The site is a largely helical surface where greasy side chains and the small gap over a glycine lie among glutamates, aspartates and lysines. A binder has to cover the nonpolar parts without stranding the charges, since a charged group stripped of water needs another partner. The target is a cathepsin propeptide inhibitor domain-containing protein from Tenebrionidae, the darkling beetles, and the sequence may be just one domain of it. The binder is a nanobody of 112 residues. Every structure and every effect on binding described here comes from computer prediction, not laboratory measurement.

Target sequence: MDQPVALTEEYIEEKWNEFKEKFRKNYADEEEENYRKGLFITSLKMVEDHNEKYENGLVNYKMGINQYADYSKDEMPSRR

Starting nanobody: EVQLVESGGGLVQAGGSLRLSCVASGITLSGSILAWYRQPPGNERDWVATILKTTTYYADSVKGRFTVSRDNAKNTLYLQMNSLEPEDTATYYCWDITHSIWGQGTLVTVSS

Numbering runs sequentially along each chain, not by an antibody scheme. At the start, the binder's CDR1 loop sets Ile33 against the target's Leu7 and Ile12. From CDR2, Leu52 rests on target Glu9, and Tyr57 lies across target Asn34, Lys37, Gly38 and Ile41. CDR3 gathers around target Lys45, while the framework's Trp47 covers target Tyr35, Gly38 and Leu39.

## Trial 1: position 59

Replacing alanine 59 with tyrosine in CDR2 yields a binder predicted to grip the target more firmly than the starting design does. The alanine only grazes target Tyr35. The tyrosine lies against the target's Tyr35 and Ser72 and forms a hydrogen bond to its Asp74. A ring tipped with a hydroxyl plausibly suits this spot because it both covers surface and offers the carboxylate a partner. Tyr59 is carried forward.

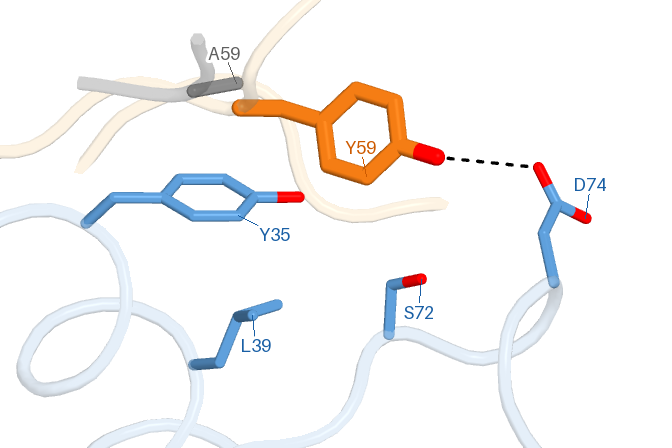
Alanine 59 to tyrosine beside target Tyr35, Leu39, Ser72 and Asp74, with the old side chain in gray, the new one in orange and target residues in blue. Only one of the repeated predictions is pictured each time, with dashes for its possible hydrogen bonds; the discussion ignores those that don't recur across predictions.

## Trial 2: positions 53, 97 and 98

The variant with lysine 53 to leucine, isoleucine 97 to tyrosine and threonine 98 to valine is dropped, as it is predicted to bind far worse than the best design so far. Beforehand, Ile97 in CDR3 touches target Leu7 and Lys45, and its backbone hydrogen-bonds to that lysine. Lys53 and Thr98 only brush target Glu9 and Leu7, respectively. The variant cannot be placed reliably on the target, so there are no new contacts to read and no single replacement to blame.

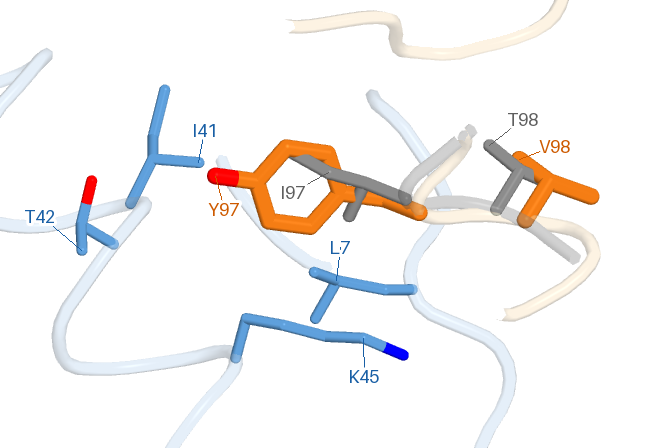
Isoleucine 97 to tyrosine and threonine 98 to valine, laid onto the earlier design's pose near target Leu7, Ile41, Thr42 and Lys45.

## Trial 3: position 95

For tryptophan 95 to asparagine, the computed verdict on binding is essentially no change. The tryptophan, in CDR3, leans on target Lys45, whereas the asparagine makes no lasting contact. The large ring apparently adds little, perhaps because the binder's Ile97 and Ser100 also engage that lysine. The best design so far keeps Trp95.

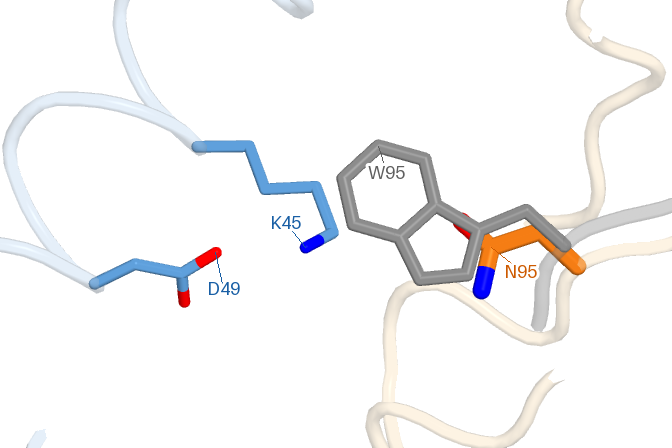
Tryptophan 95 to asparagine, with target Lys45 and Asp49.

## Trial 4: position 98

When threonine 98 to isoleucine is modelled, the complex is destabilized. The isoleucine settles against target Leu7, which the threonine hardly reaches. Elsewhere, binder Tyr57 gains a hydrogen bond to target Lys37, and binder Tyr59 loses touch with target Ser72. These contacts do not clearly explain the loss, but they show that an added hydrophobic contact is no guarantee of improvement. Thr98 stays.

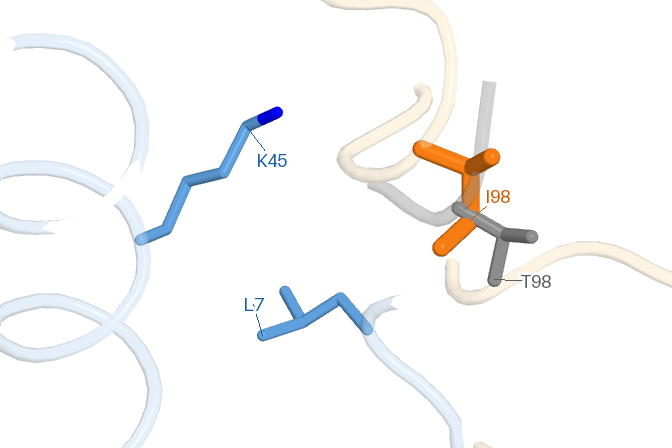
Threonine 98 to isoleucine, with target Leu7 and Lys45.

## Trial 5: position 33

Changing isoleucine 33 to valine gives a binder expected to hold the target more firmly than the best design so far. Both side chains sit against target Thr8 and Ile12, so the visible differences lie elsewhere. The backbone of binder Lys53 gains a hydrogen bond to target Glu9, and binder Thr98 now rests on target Leu7, although Tyr59 slips off target Ser72. Valine is one carbon smaller, which may let the neighbouring loops settle closer. Val33 is carried forward.

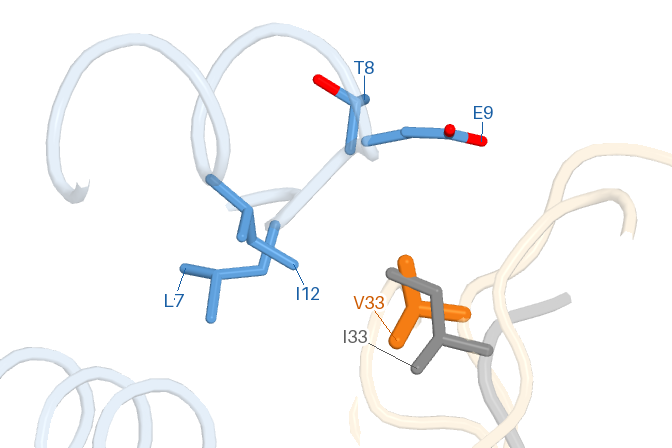
Isoleucine 33 to valine, with target Leu7, Thr8, Glu9 and Ile12.

## Trial 6: position 59

The tyrosine 59 to alanine variant is predicted to bind far worse and is discarded. In the current model the tyrosine lies on target Leu39, while the alanine merely skims target Tyr35. This reversal supports trial 1: the ring's exact partners shift between models, but a methyl group seems too short to take its place.

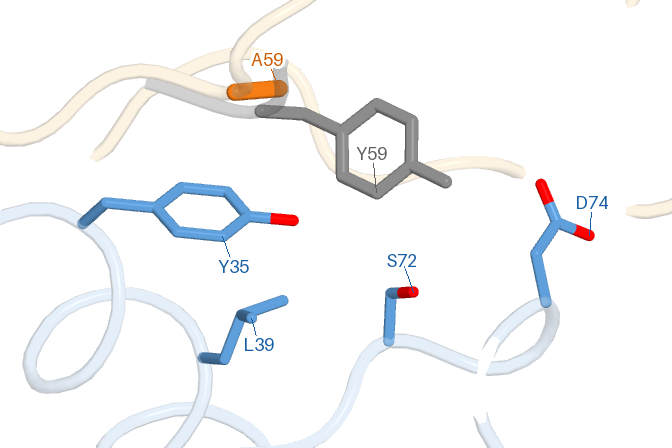
Tyrosine 59 to alanine, with target Tyr35, Leu39, Ser72 and Asp74.

## Trial 7: positions 52, 59 and 97

Leucine 52 to tyrosine, tyrosine 59 to phenylalanine and isoleucine 97 to valine together bring a large loss in predicted binding. The original residues touch the target at Glu9, at Leu39, and at Leu7 and Lys45, respectively. No dependable arrangement of the new complex emerges. A rigid ring at 52 might crowd the target, but the lost hydroxyl at 59 or the shorter side chain at 97 could also matter. None is kept.

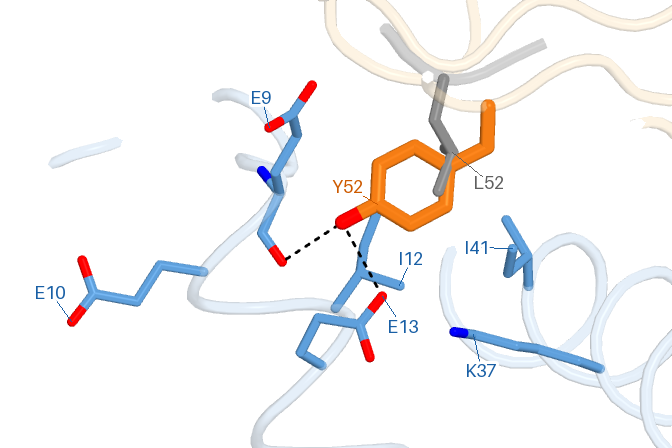
Leucine 52 to tyrosine, with target Glu9, Glu10, Ile12, Glu13, Lys37 and Ile41.

## Trial 8: positions 57, 98 and 100

With tyrosine 57 to glutamine, threonine 98 to tryptophan and serine 100 to tyrosine, the modelled complex is strongly destabilized. Before the change, Tyr57 covers the target helix around Gly38, Thr98 hydrogen-bonds to the backbone of target Leu7, and Ser100 hydrogen-bonds to target Lys45. The variant's position on the target is uncertain. Removing a broad ring and making two small polar residues bulky could each do harm, and the whole set is rejected.

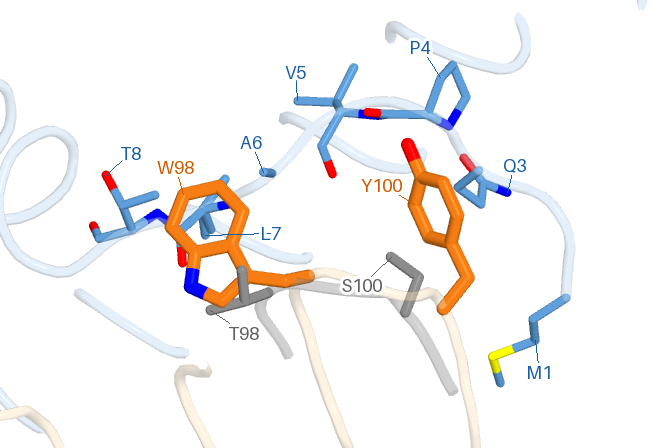
Serine 100 to tyrosine and threonine 98 to tryptophan, laid onto the earlier design's pose near target Met1 and Gln3 through Thr8.

## Trial 9: positions 33, 58 and 100

Valine 33 to tyrosine, tyrosine 58 to isoleucine and serine 100 to asparagine yield a binder predicted to grip far less firmly than the best design so far. Val33 had rested on target Thr8 and Ile12, Tyr58 had grazed target Tyr35, and Ser100 had bonded to target Lys45. Again the model finds no trustworthy placement. Crowding at 33 would fit the advantage of valine over isoleucine, though this trial cannot isolate it. Nothing is carried forward.

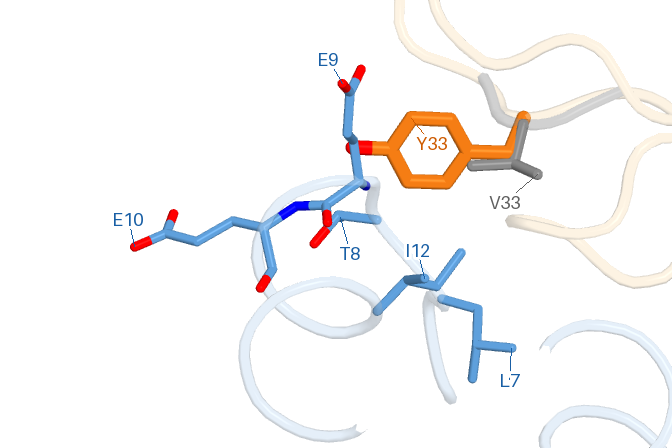
Valine 33 to tyrosine, laid onto the earlier design's pose near target Leu7, Thr8, Glu9, Glu10 and Ile12.

## Trial 10: positions 32, 55 and 59

The variant combining serine 32 to threonine, threonine 55 to serine and tyrosine 59 to alanine is set aside, with weaker predicted binding. Positions 32 and 55 have no consistent hold on the target before or after. Position 59 again trades its contact with target Leu39 for a glancing touch on target Tyr35. That replacement is harmful alone in trial 6, making it the likely cause, although the contacts do not explain why the loss is smaller here.

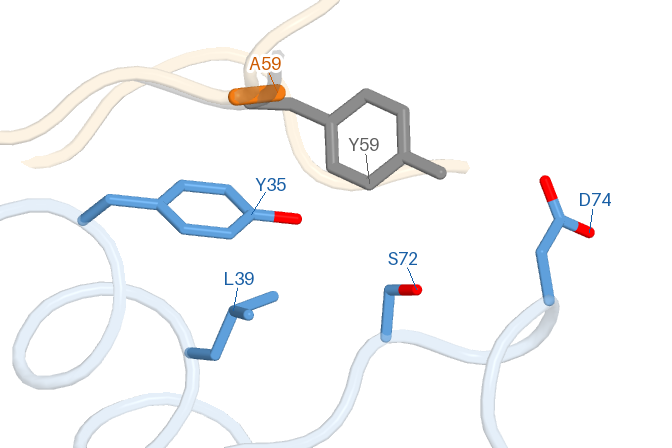
Tyrosine 59 to alanine, with target Tyr35, Leu39, Ser72 and Asp74.

## Trial 11: position 52

The computed result of leucine 52 to methionine is a gain in binding. Leucine touches only target Glu9, whereas methionine keeps that contact and reaches target Ile12 and Ile41. Nearby, binder Val33 shifts from target Thr8 to Glu9, and binder Thr98 picks up Thr8. Methionine's flexible, unbranched chain probably lets it extend to hydrophobic surface that leucine misses. Met52 joins the best design so far.

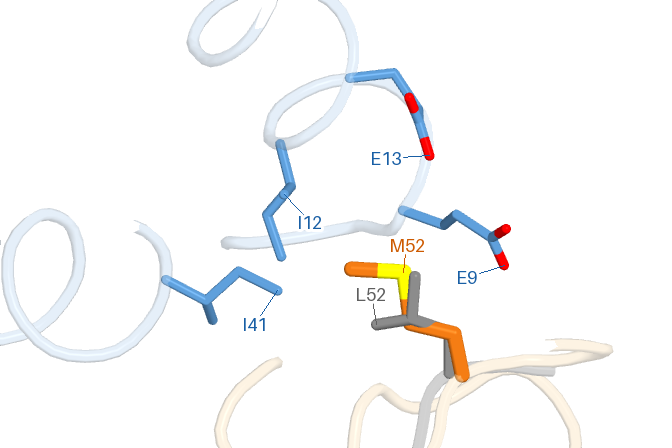
Leucine 52 to methionine, with target Glu9, Ile12, Glu13 and Ile41.

## Trial 12: positions 57, 59 and 100

Modelling tyrosine 57 to glycine, tyrosine 59 to histidine and serine 100 to leucine leaves the complex far less stable. The replacements remove the ring over target Gly38, shrink the one against target Leu39 and Ser72, and take away a hydroxyl bonded to target Lys45. With no credible binding geometry for the variant, their separate costs are unknown. The best design so far is unchanged.

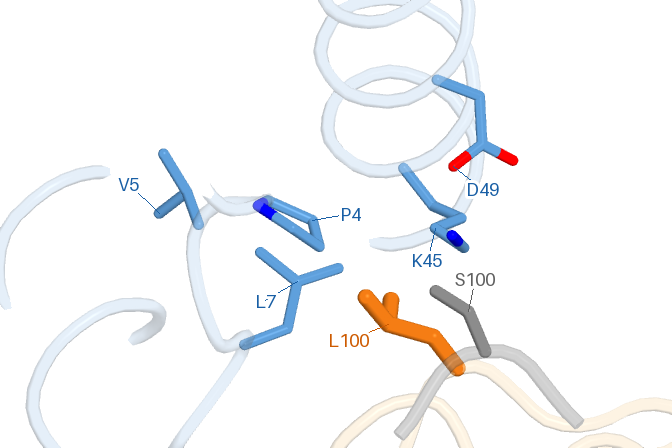
Serine 100 to leucine, with target Pro4, Val5, Leu7, Lys45 and Asp49.

## Trial 13: positions 57, 95 and 100

Tyrosine 57 to phenylalanine, tryptophan 95 to asparagine and serine 100 to asparagine produce a binder with a firmer predicted grip than the best design so far. Phe57 covers the same target residues as the tyrosine: Asn34, Lys37, Gly38 and Ile41. Asn95 largely gives up target Lys45, and the framework's Trp102 now lies against it. Asn100 keeps serine's hydrogen bond to Lys45 and adds one to target Asp49, as an amide can both accept and donate.

Among the backbone hydrogen bonds, binder Thr56 gains one to target Asn34 and Thr98 gains one to target Leu7, while Ile97 loses its bond to Lys45. Asn95 alone makes little difference in trial 3, which hints at the other two replacements, but neither is isolated. All three are carried forward, including the Asn100 that belonged to a rejected set in trial 9.

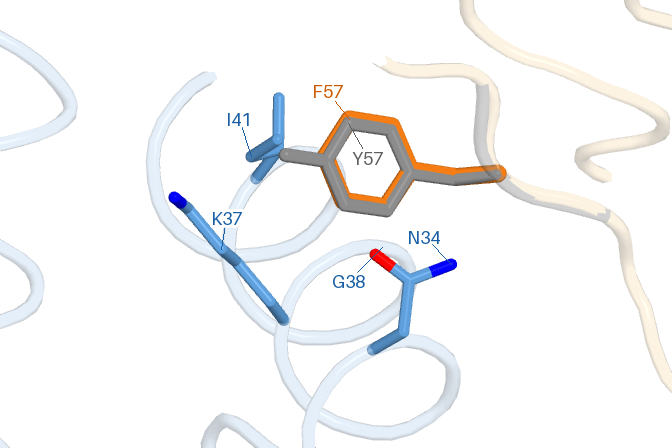
Tyrosine 57 to phenylalanine, with target Asn34, Lys37, Gly38 and Ile41.

## Trial 14: position 100

The asparagine 100 to methionine variant is not kept, since it is expected to bind worse. Methionine lies against target Asp49 and Glu52 but gives up the hydrogen bonds to target Lys45 and Asp49. The side chain that helps near the isoleucines in trial 11 is here surrounded by charges, which probably need a polar partner more than a nonpolar cover.

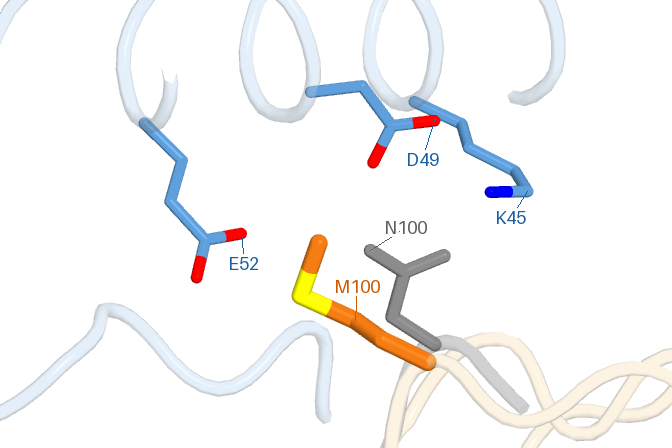
Asparagine 100 to methionine, with target Lys45, Asp49 and Glu52.

## Trial 15: positions 55, 57 and 59

For threonine 55 to serine, phenylalanine 57 to tyrosine and tyrosine 59 to alanine, the prediction is a loss of binding. Position 55 gives up a faint contact with target Asn34, the ring at 57 keeps its partners, and binder Thr56 loses its backbone bond to Asn34. Ala59 forfeits target Leu39, Ser72 and the hydrogen bond to Asp74, barely reaching Tyr35 instead. Given trial 6, the alanine is the leading suspect, so this says little about tyrosine versus phenylalanine at 57. The set is dropped.

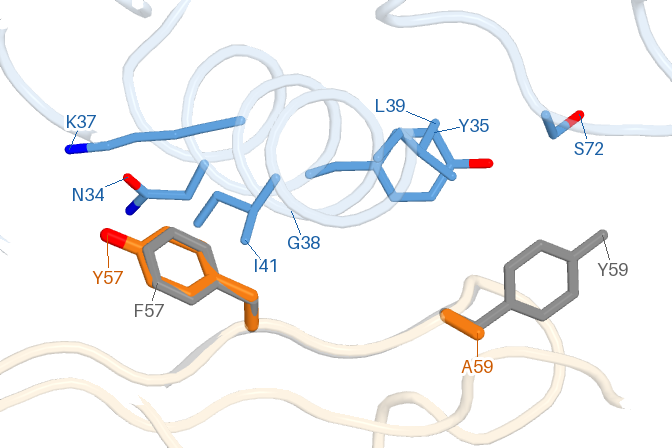
Phenylalanine 57 to tyrosine and tyrosine 59 to alanine, with target Asn34, Tyr35, Lys37, Gly38, Leu39, Ile41 and Ser72.

## Trial 16: position 57

When phenylalanine 57 to serine is modelled, the complex loses stability. Serine only brushes target Asn34 and Gly38 and no longer reaches Lys37 or Ile41. Binder Met52 also loses target Ile12, Trp47 loses target Thr42, and the Thr56 backbone bond disappears. New contacts from binder Tyr37, Trp47 and Ile97 evidently do not compensate. Glycine leaves a gap on the face of a helix, and a flat ring probably fills it as serine cannot. Phe57 stays.

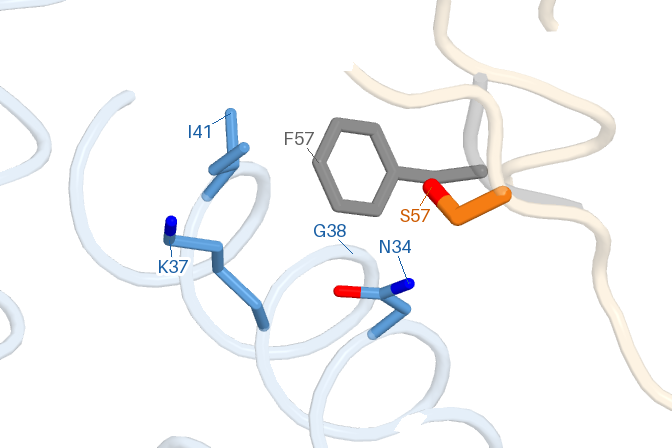
Phenylalanine 57 to serine, with target Asn34, Lys37, Gly38 and Ile41.

## What the target wants

The best design overall comes from trial 13 and differs from the start by Val33, Met52, Phe57, Tyr59, Asn95 and Asn100. It is predicted to bind far better than the starting nanobody, and its interface is modelled with confidence.

Final nanobody: EVQLVESGGGLVQAGGSLRLSCVASGITLSGSVLAWYRQPPGNERDWVATIMKTTTFYYDSVKGRFTVSRDNAKNTLYLQMNSLEPEDTATYYCNDITHNIWGQGTLVTVSS

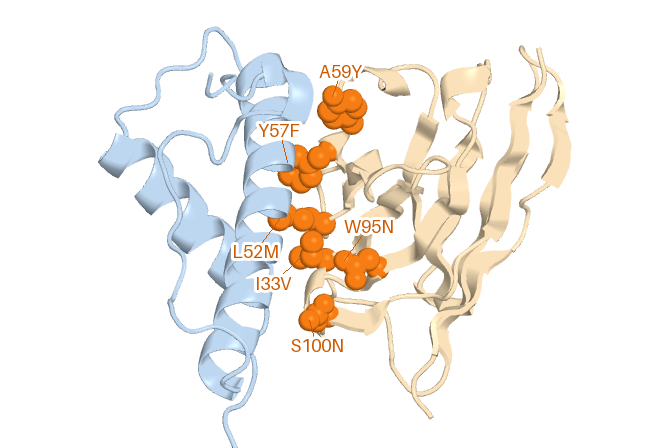
The whole final complex, with the target in pale blue, the binder in pale orange and the side chains that differ from the start as orange spheres.

The predictions favor two aromatic residues in CDR2: a ring at 57 over target Gly38 and its neighbours, and a tyrosine at 59 reaching target Leu39, Ser72 and Asp74. Near target Ile12, they favor a compact valine at 33 and a flexible methionine at 52 that extends to target Ile41. In CDR3 they favor polar side chains at 98 and 100, with threonine bonding to the backbone of target Leu7 and asparagine bridging target Lys45 and Asp49. Between these, Ile97 rests on Leu7 and Lys45, while position 95 does not need a large ring.

The unchanged framework completes the modelled interface. Its Trp47 lies on target Gly38, Leu39 and Thr42, and its Asp46 and Lys63 form salt bridges with target Lys73 and Glu31, respectively.

The predictions argue against very small side chains at 57 or 59 and against nonpolar replacements at 98 or 100. New aromatic rings at 33, 52, 97, 98 or 100 also deserve caution, though they appear only in combinations, where their individual effects cannot be separated.